# Single edits to a nanobody against a bacterial DUF1902 domain-containing protein

A tyrosine projecting from a helix, next to the edge of a β-sheet, marks the site considered here on a bacterial DUF1902 domain-containing protein. The starting nanobody lays its CDR3 loop against this tyrosine and along the neighbouring strand. Nothing has been measured: all structures and outcomes are computed predictions.

Target sequence: MKKQEIILSMQMAFLGAICNKVRLIAFDMTEELFTLYVYIDSPLTDDEYEAIDSAVTDVLADFPNFLHEKIYIIESNDNILSLNMHKGCFYMRFENQFN

Starting binder sequence: QVQLQESGGGLVQAGGSLRLSCAASGRLSSDNPMGWYRQAPGKEREFVATILSDDDTDYADSVKGRFTISRDNAKNTVYLQMNSLKPEDTAVYYCAAPTPDRGLIDMNRPRGMDYWGQGTQVTVSS

Predicted complex (target, then binder):
């Protein structure tokens, strides 16, 4: 029920916030904790970190039940389909698996 | 109030194995994210491996397939199993953790960590 609302909120909040270094964004949640997993292929600049943080703030404004949040930035070059999608994934970069 | 203590370092021949342990004490939750980092002489401290609250793991490319991070939540201890060791793995190895209060955590960057152990030396001879 709430999962669809959260995904829509994230898609709206992250418009223009996802730089080309981001490979996949997954999320998880409990009753009061929202957790985001941002997989990247190279280090982010301060502005790129801030864009993610601002987008999460916008999402949390829609869901006041989340009293806490965590954002994990994870640099990984593993196969994108092997990355942990947790309770859901709302962004996946196109990656050519045959080259 | 949070203390991290590494053990298990030493001298080993190339191709050998070592297992490092990081015991956490104090008010750090047994499922708090933890990482292993290393510093070779004259180099900056670098990411080696991390384990998140859900036991999801990540590794530096240079150690992928050779090193394994794991956790025993009952003992509040994180391990680094290092196999197929190379002379290039010679470094002081540190365990580290972010404060539970931190909302945005970059596990691959040492400056994202708040608590550090004192380090354990690993030396790999050829």
């Amino acid at each position: 029920m709430k999962k669809q609302e959260i995904i829509l909120s994230m898609q709206m909040a992250f418009l223009g916030a996802i730089c080309n270094k981001v490979r996949l964004i997954a999320f998880d949640m409990t009753e009061e904790l929202f957790t985001l997993y941002v997989y990247i292929d190279s280090p982010l600049t301060d502005d790129e970190y801030e864009a993610i943080d601002s987008a999460v703030t916008d999402v949390l404004a829609d869901f006041p039940n989340f009293l806490h949040e965590k954002i994990y930035i994870i640099e990984s070059n593993d196969n994108i389909l092997s990355l942990n999608m947790h309770k859901g994934c709302f962004y996946m970069r196109f990656e050519n698996q045959f080259n | 109030q949070v203390q991290l203590q590494e053990s298990g370092g030493g001298l080993v021949q190339a191709g050998g194995s070592l297992r490092l342990s990081c015991a956490a004490s104090g008010r750090l939750s047994s499922d708090n994210p933890m990482g292993w980092y290393r510093q070779a002489p004259g180099k900056e401290r670098e990411f080696v491996a991390t384990i998140l609250s859900d036991d999801d793991t990540d590794y530096a490319d240079s150690v992928k397939g050779r090193f394994t991070i794991s956790r025993d939540n009952a003992k509040n201890t994180v391990y680094l199993q290092m196999n197929s060791l190379k002379p290039e793995d010679t470094a002081v190895y540190y365990c580290a953790a972010p404060t539970p209060d931190r909302g945005l955590i970059d596990m691959n960057r040492p400056r994202g960590m708040d608590y550090w152990g004192q380090g354990t030396q690993v030396t790999v001879s050829s």

Residues are numbered sequentially along each chain, without an antibody numbering scheme. Binder G103, I105 and M107 pair backbone to backbone with target I71 and I73, while binder L104, D106 and R109 meet the helical tyrosine, Y49. CDR1 and CDR2 rest on target Y37, Y72, I74 and N84, and the framework reaches target N77 and D78. This design is the first incumbent, meaning the best so far, and each candidate is the incumbent with one edit.

(1) If the binder is given R to E at position 102, in CDR3, it is predicted to bind the target worse. R102 makes a backbone hydrogen bond with target K70, whereas the candidate cannot be placed reliably on the target. Reversing the charge may bring repulsion from nearby target E69, though no dependable structure supports this inference.

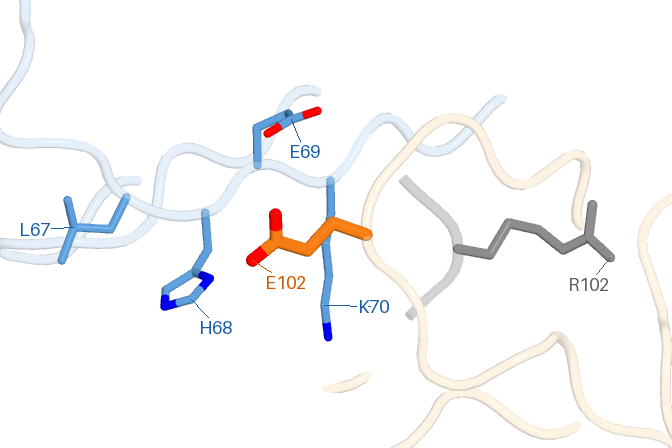
R to E at binder position 102 near target L67, H68, E69 and K70, with the old side chain gray, the new one orange and target residues blue. In every panel, a dashed line is a polar contact in that particular model; the text follows the consensus of the predictions, so the two can differ.

(2) Consider D to V at position 54, in CDR2. Relative to the incumbent, predicted affinity is essentially neither raised nor lowered. D54 only grazes target Y37 and H86, and valine finds no lasting partner. Elsewhere, binder M107 gains packing on target Y72, while binder D106 loses its packing and R111 its salt bridge to target D46. These shifts have little net effect, and the incumbent stays.

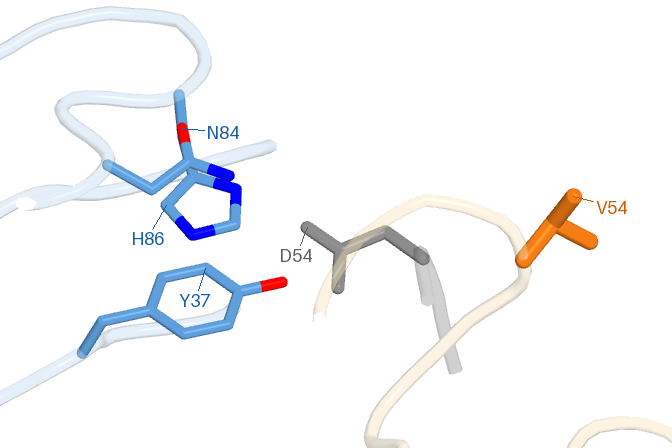
D to V at binder position 54, with target Y37, N84 and H86.

(3) For D to G at position 106, in CDR3, predicted binding is much lower. The aspartate hydrogen-bonds to target Y49 and lies against both Y49 and I73. With glycine, the model finds no trustworthy arrangement of the complex. Removing the side chain probably costs an anchor, and may also loosen the segment that pairs with the target strand.

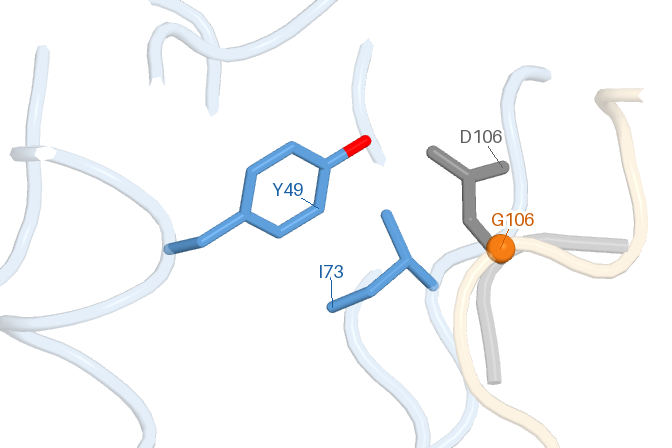
D to G at binder position 106, with the candidate laid onto the incumbent's pose beside target Y49 and I73.

(4) Carrying N to H at position 108, in CDR3, the binder forms a modelled interaction that roughly matches that of the incumbent. Histidine, like asparagine, touches target E75 and hydrogen-bonds to its backbone. It adds contact with target I74, but the backbone bond from binder M107 to target I73 disappears. Gain and loss may cancel, and the edit is not kept.

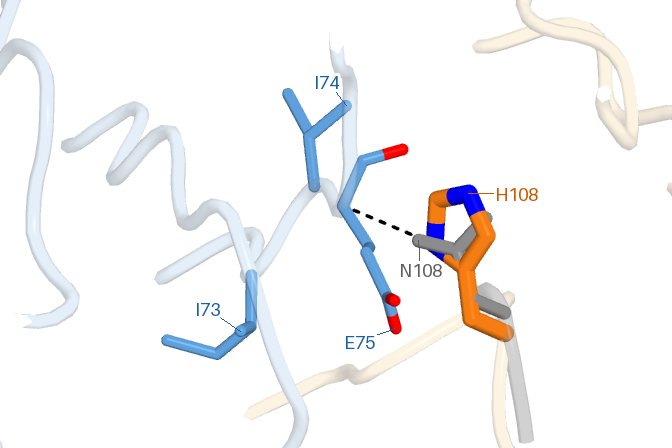
N to H at binder position 108, with target I73, I74 and E75.

(5) For I to M at position 105, in CDR3, the model expects binding to fall. I105 pairs with the backbone of target I71 and I73 and rests on Y72; the candidate's placement is too uncertain to read. Isoleucine is β-branched and favors an extended backbone, so the more flexible methionine may support this pairing less well.

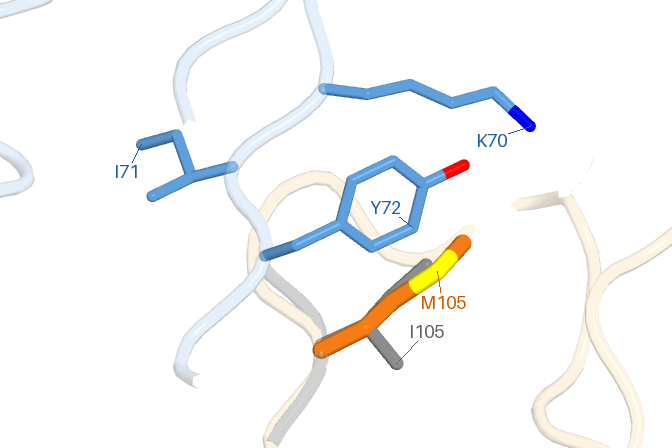
I to M at binder position 105, with target K70, I71 and Y72.

(6) If the binder is given D to Y at position 54, it is predicted to bind about as well as before. Where aspartate only brushes target Y37 and H86, the longer tyrosine reaches target D28, and binder L52 picks up target I74. The added contacts bring no evident advantage, so the starting design remains the incumbent.

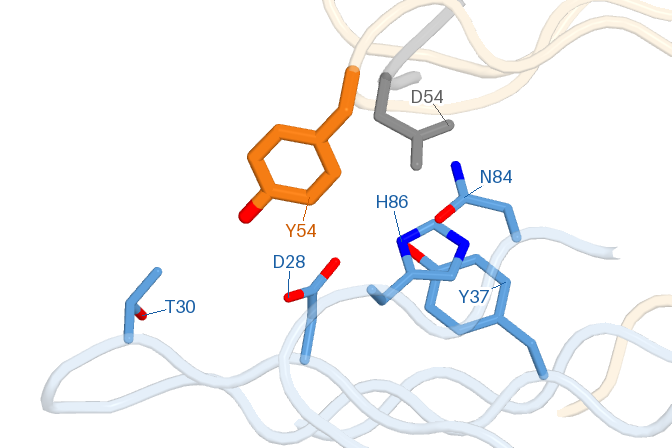
D to Y at binder position 54, with target D28, T30, Y37, N84 and H86.

(7) Consider G to F at position 112, in CDR3. Relative to the incumbent, predicted affinity is greatly raised. Glycine makes no persistent contact, whereas phenylalanine settles against target Y49, and binder R109 gains a salt bridge to target E75. The new ring probably buries more of the tyrosine's surface, and replacing glycine may also steady the loop. This candidate becomes the incumbent.

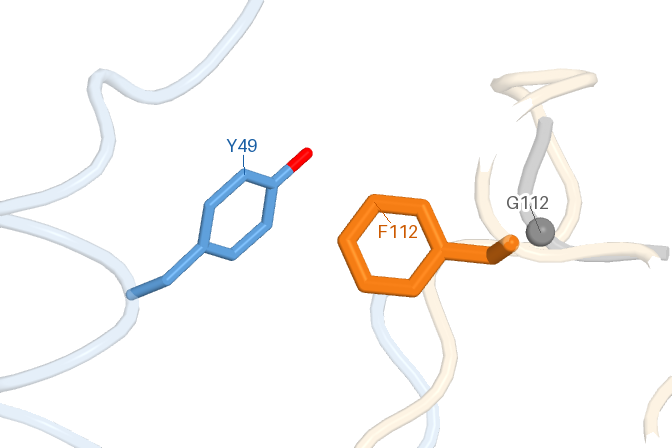
G to F at binder position 112, with target Y49.

(8) For G to T at position 103, in CDR3, computed binding is higher. Threonine retains glycine's backbone bond to target I71 and adds packing against target E69. Its β-branched side chain suits a strand, so it may help by holding the backbone ready to pair as well as through the new contact. The edit is carried forward alongside F112.

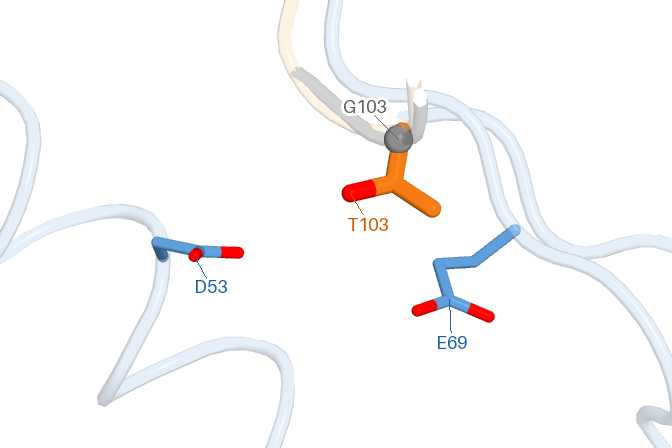
G to T at binder position 103, with target D53 and E69.

(9) Carrying D to Y at position 58, in CDR2, the binder forms an interaction predicted to be stronger than that of the incumbent. The aspartate touches target I74 but sits near another negative charge, target D78. Tyrosine keeps the I74 contact and both packs against and hydrogen-bonds to target Y39. Nearby, binder D54 switches its hydrogen bond from target H86 to Y37, and binder D56 stops packing against target N84. Relief of repulsion and the new aromatic contact plausibly both contribute. Y58 joins T103 and F112 in the incumbent.

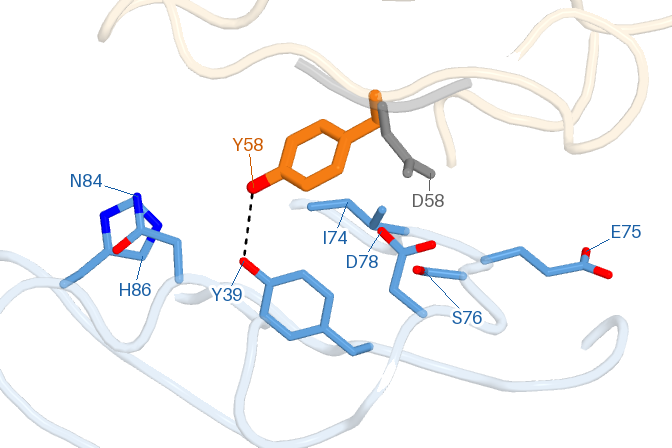
D to Y at binder position 58, with target residues including Y39, I74 and D78.

(10) For D to E at position 54, the model expects binding to hold. In the incumbent, D54 hydrogen-bonds to target Y37 but lies near the like-charged target D28. Glutamate has no stable contact, and binder S53 loses its hydrogen bond to target Y72. Reduced repulsion may offset the lost bonds, or these contacts may simply matter little. D54 is retained.

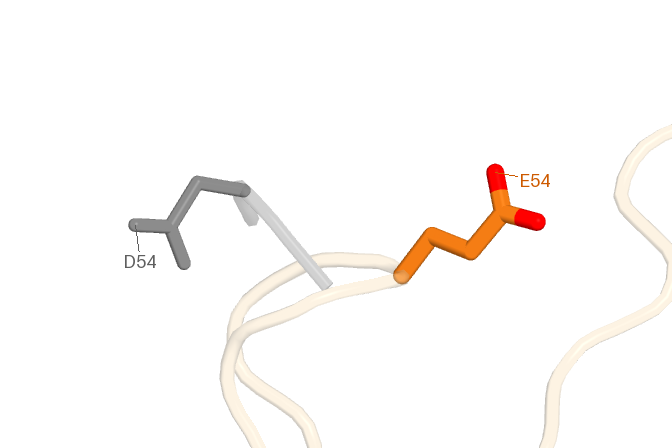
D to E at binder position 54, with the incumbent laid onto the candidate's pose and no target residue close enough to draw.

(11) If the binder is given P to W at position 33, in CDR1, it is expected to bind worse. Both residues lie against target Y72. With tryptophan, binder M107 gains contact with target I74, but CDR2 loses the contacts of L52 and D54 with target Y37 and the hydrogen bond from S53 to target Y72. The bulky indole may crowd CDR2 away from the sheet, and the loss of proline's rigidity could add to the cost.

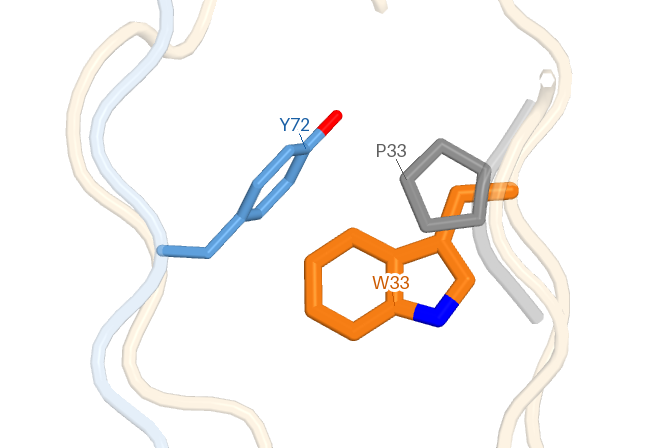
P to W at binder position 33, with target Y72.

(12) Consider S to V at position 53, in CDR2. Predicted affinity stays about level with the incumbent's. Valine lacks the hydroxyl of serine and gives up the hydrogen bond to target Y72, which it scarcely reaches. Binder D54 loses both its bond to target Y37 and its unfavorable proximity to target D28, while binder D56 trades a hydrogen bond to target H86 for packing on N84. This polar network appears adaptable, and the edit is not adopted.

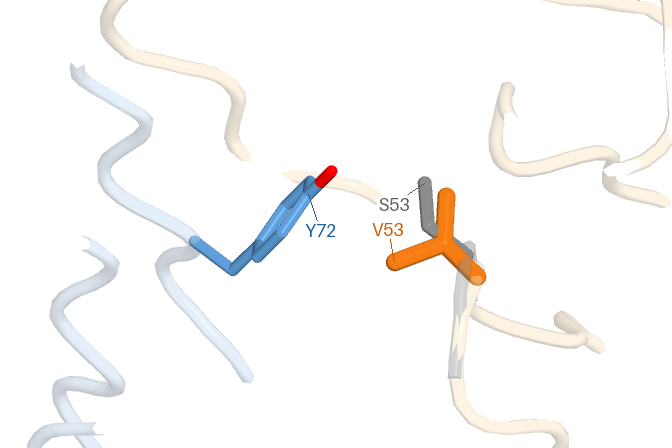
S to V at binder position 53, with target Y72.

(13) For P to D at position 100, in CDR3, predicted binding is steady. Either residue makes a backbone hydrogen bond with target K70, and the new carboxylate forms no salt bridge with that lysine. The contact seems indifferent to this change of side chain, and proline stays.

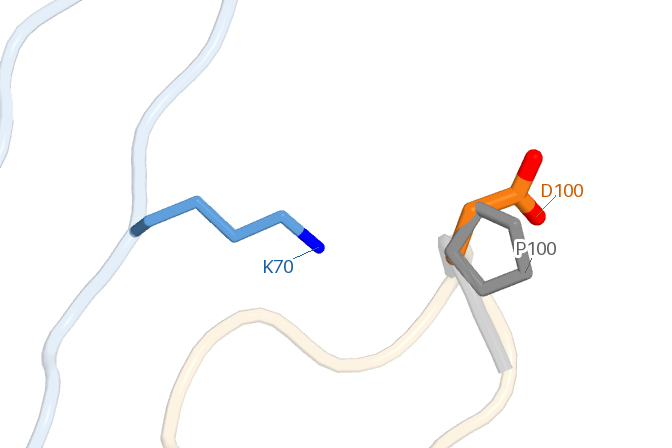
P to D at binder position 100, with target K70.

(14) Carrying R to N at position 109, in CDR3, the binder forms a computed interaction about as strong as the incumbent's. Arginine lies against target P43 and forms a salt bridge with E75; the shorter asparagine instead hydrogen-bonds to target Y49. Binder D54 also ceases to sit near target D28. One polar contact may substitute for another, suggesting that the salt bridge is dispensable. The incumbent is unchanged.

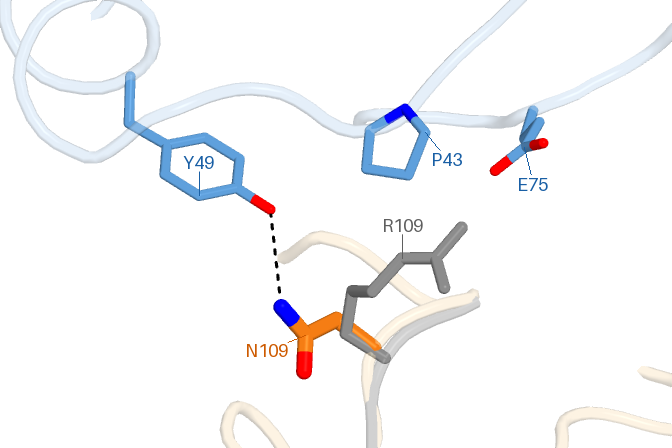
R to N at binder position 109, with target P43, Y49 and E75.

(15) For T to F at position 103, the model expects binding to hold. Phenylalanine preserves the backbone bond to target I71 and the contact with E69, and extends its packing to target D53, V56, L60 and I71. Binder L104 also reaches target I52. The contacts do not explain why this larger footprint brings no gain. What threonine and phenylalanine share, an E69 contact and less flexibility than glycine, may be what counts. T103 is retained.

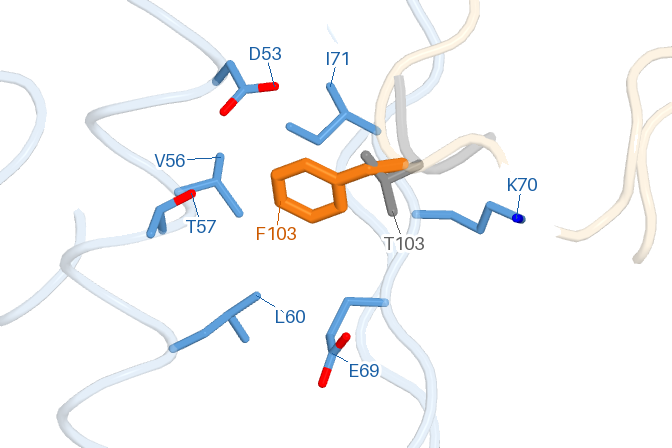
T to F at binder position 103, with target residues including D53, V56, L60, E69 and I71.

(16) If the binder is given D to I at position 106, it is predicted to bind far worse. Isoleucine still lies against target Y49 and I73 but cannot make aspartate's hydrogen bond to Y49. Binder L104 loses target D53, M107 its backbone bond to target I73, and F112 its contact with target Y49. New contacts from binder D54, D56 and I105 to target H86, N84 and K70, respectively, do not compensate. Together with the glycine result, this suggests that aspartate's hydrogen bond organizes the loop in a way that packing alone cannot.

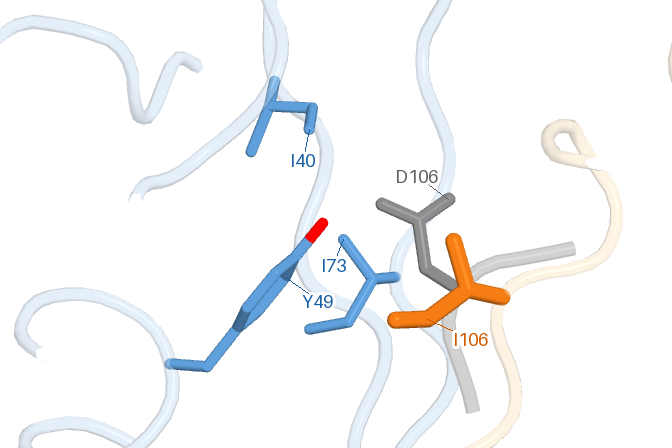
D to I at binder position 106, with target I40, Y49 and I73.

The best design overall is candidate 9, which combines G to F at position 112, G to T at position 103 and D to Y at position 58. It is predicted to bind far better than the starting design, and its interface is modelled with confidence.

Final binder sequence: QVQLQESGGGLVQAGGSLRLSCAASGRLSSDNPMGWYRQAPGKEREFVATILSDDDTYYADSVKGRFTISRDNAKNTVYLQMNSLKPEDTAVYYCAAPTPDRTLIDMNRPRFMDYWGQGTQVTVSS

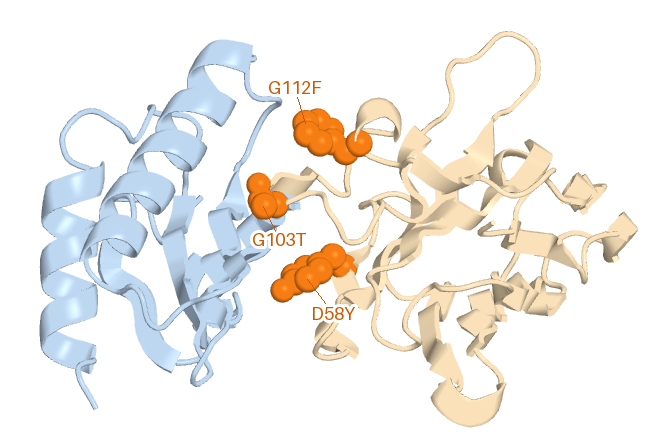
The final complex, with the target pale blue, the binder pale orange and the side chains that differ from the start (Y58, T103 and F112) as orange spheres.

For this target, the predictions favor a CDR3 that pairs with the strand at target I71 and I73 while surrounding target Y49. On the binder, that means a hydrogen-bonding aspartate at 106, an aromatic ring at 112, β-branched isoleucine at 105, and threonine or phenylalanine in preference to glycine at 103. In CDR2 they favor a neutral, hydrogen-bonding aromatic at 58, against target Y39 and I74. Binder positions 53, 54, 100, 108 and 109 tolerate the substitutions tried without benefiting from them. The predictions disfavor acidic residues at 58 and 102, tryptophan in place of the compact proline at 33, methionine at 105 and, most strongly, glycine or isoleucine at 106.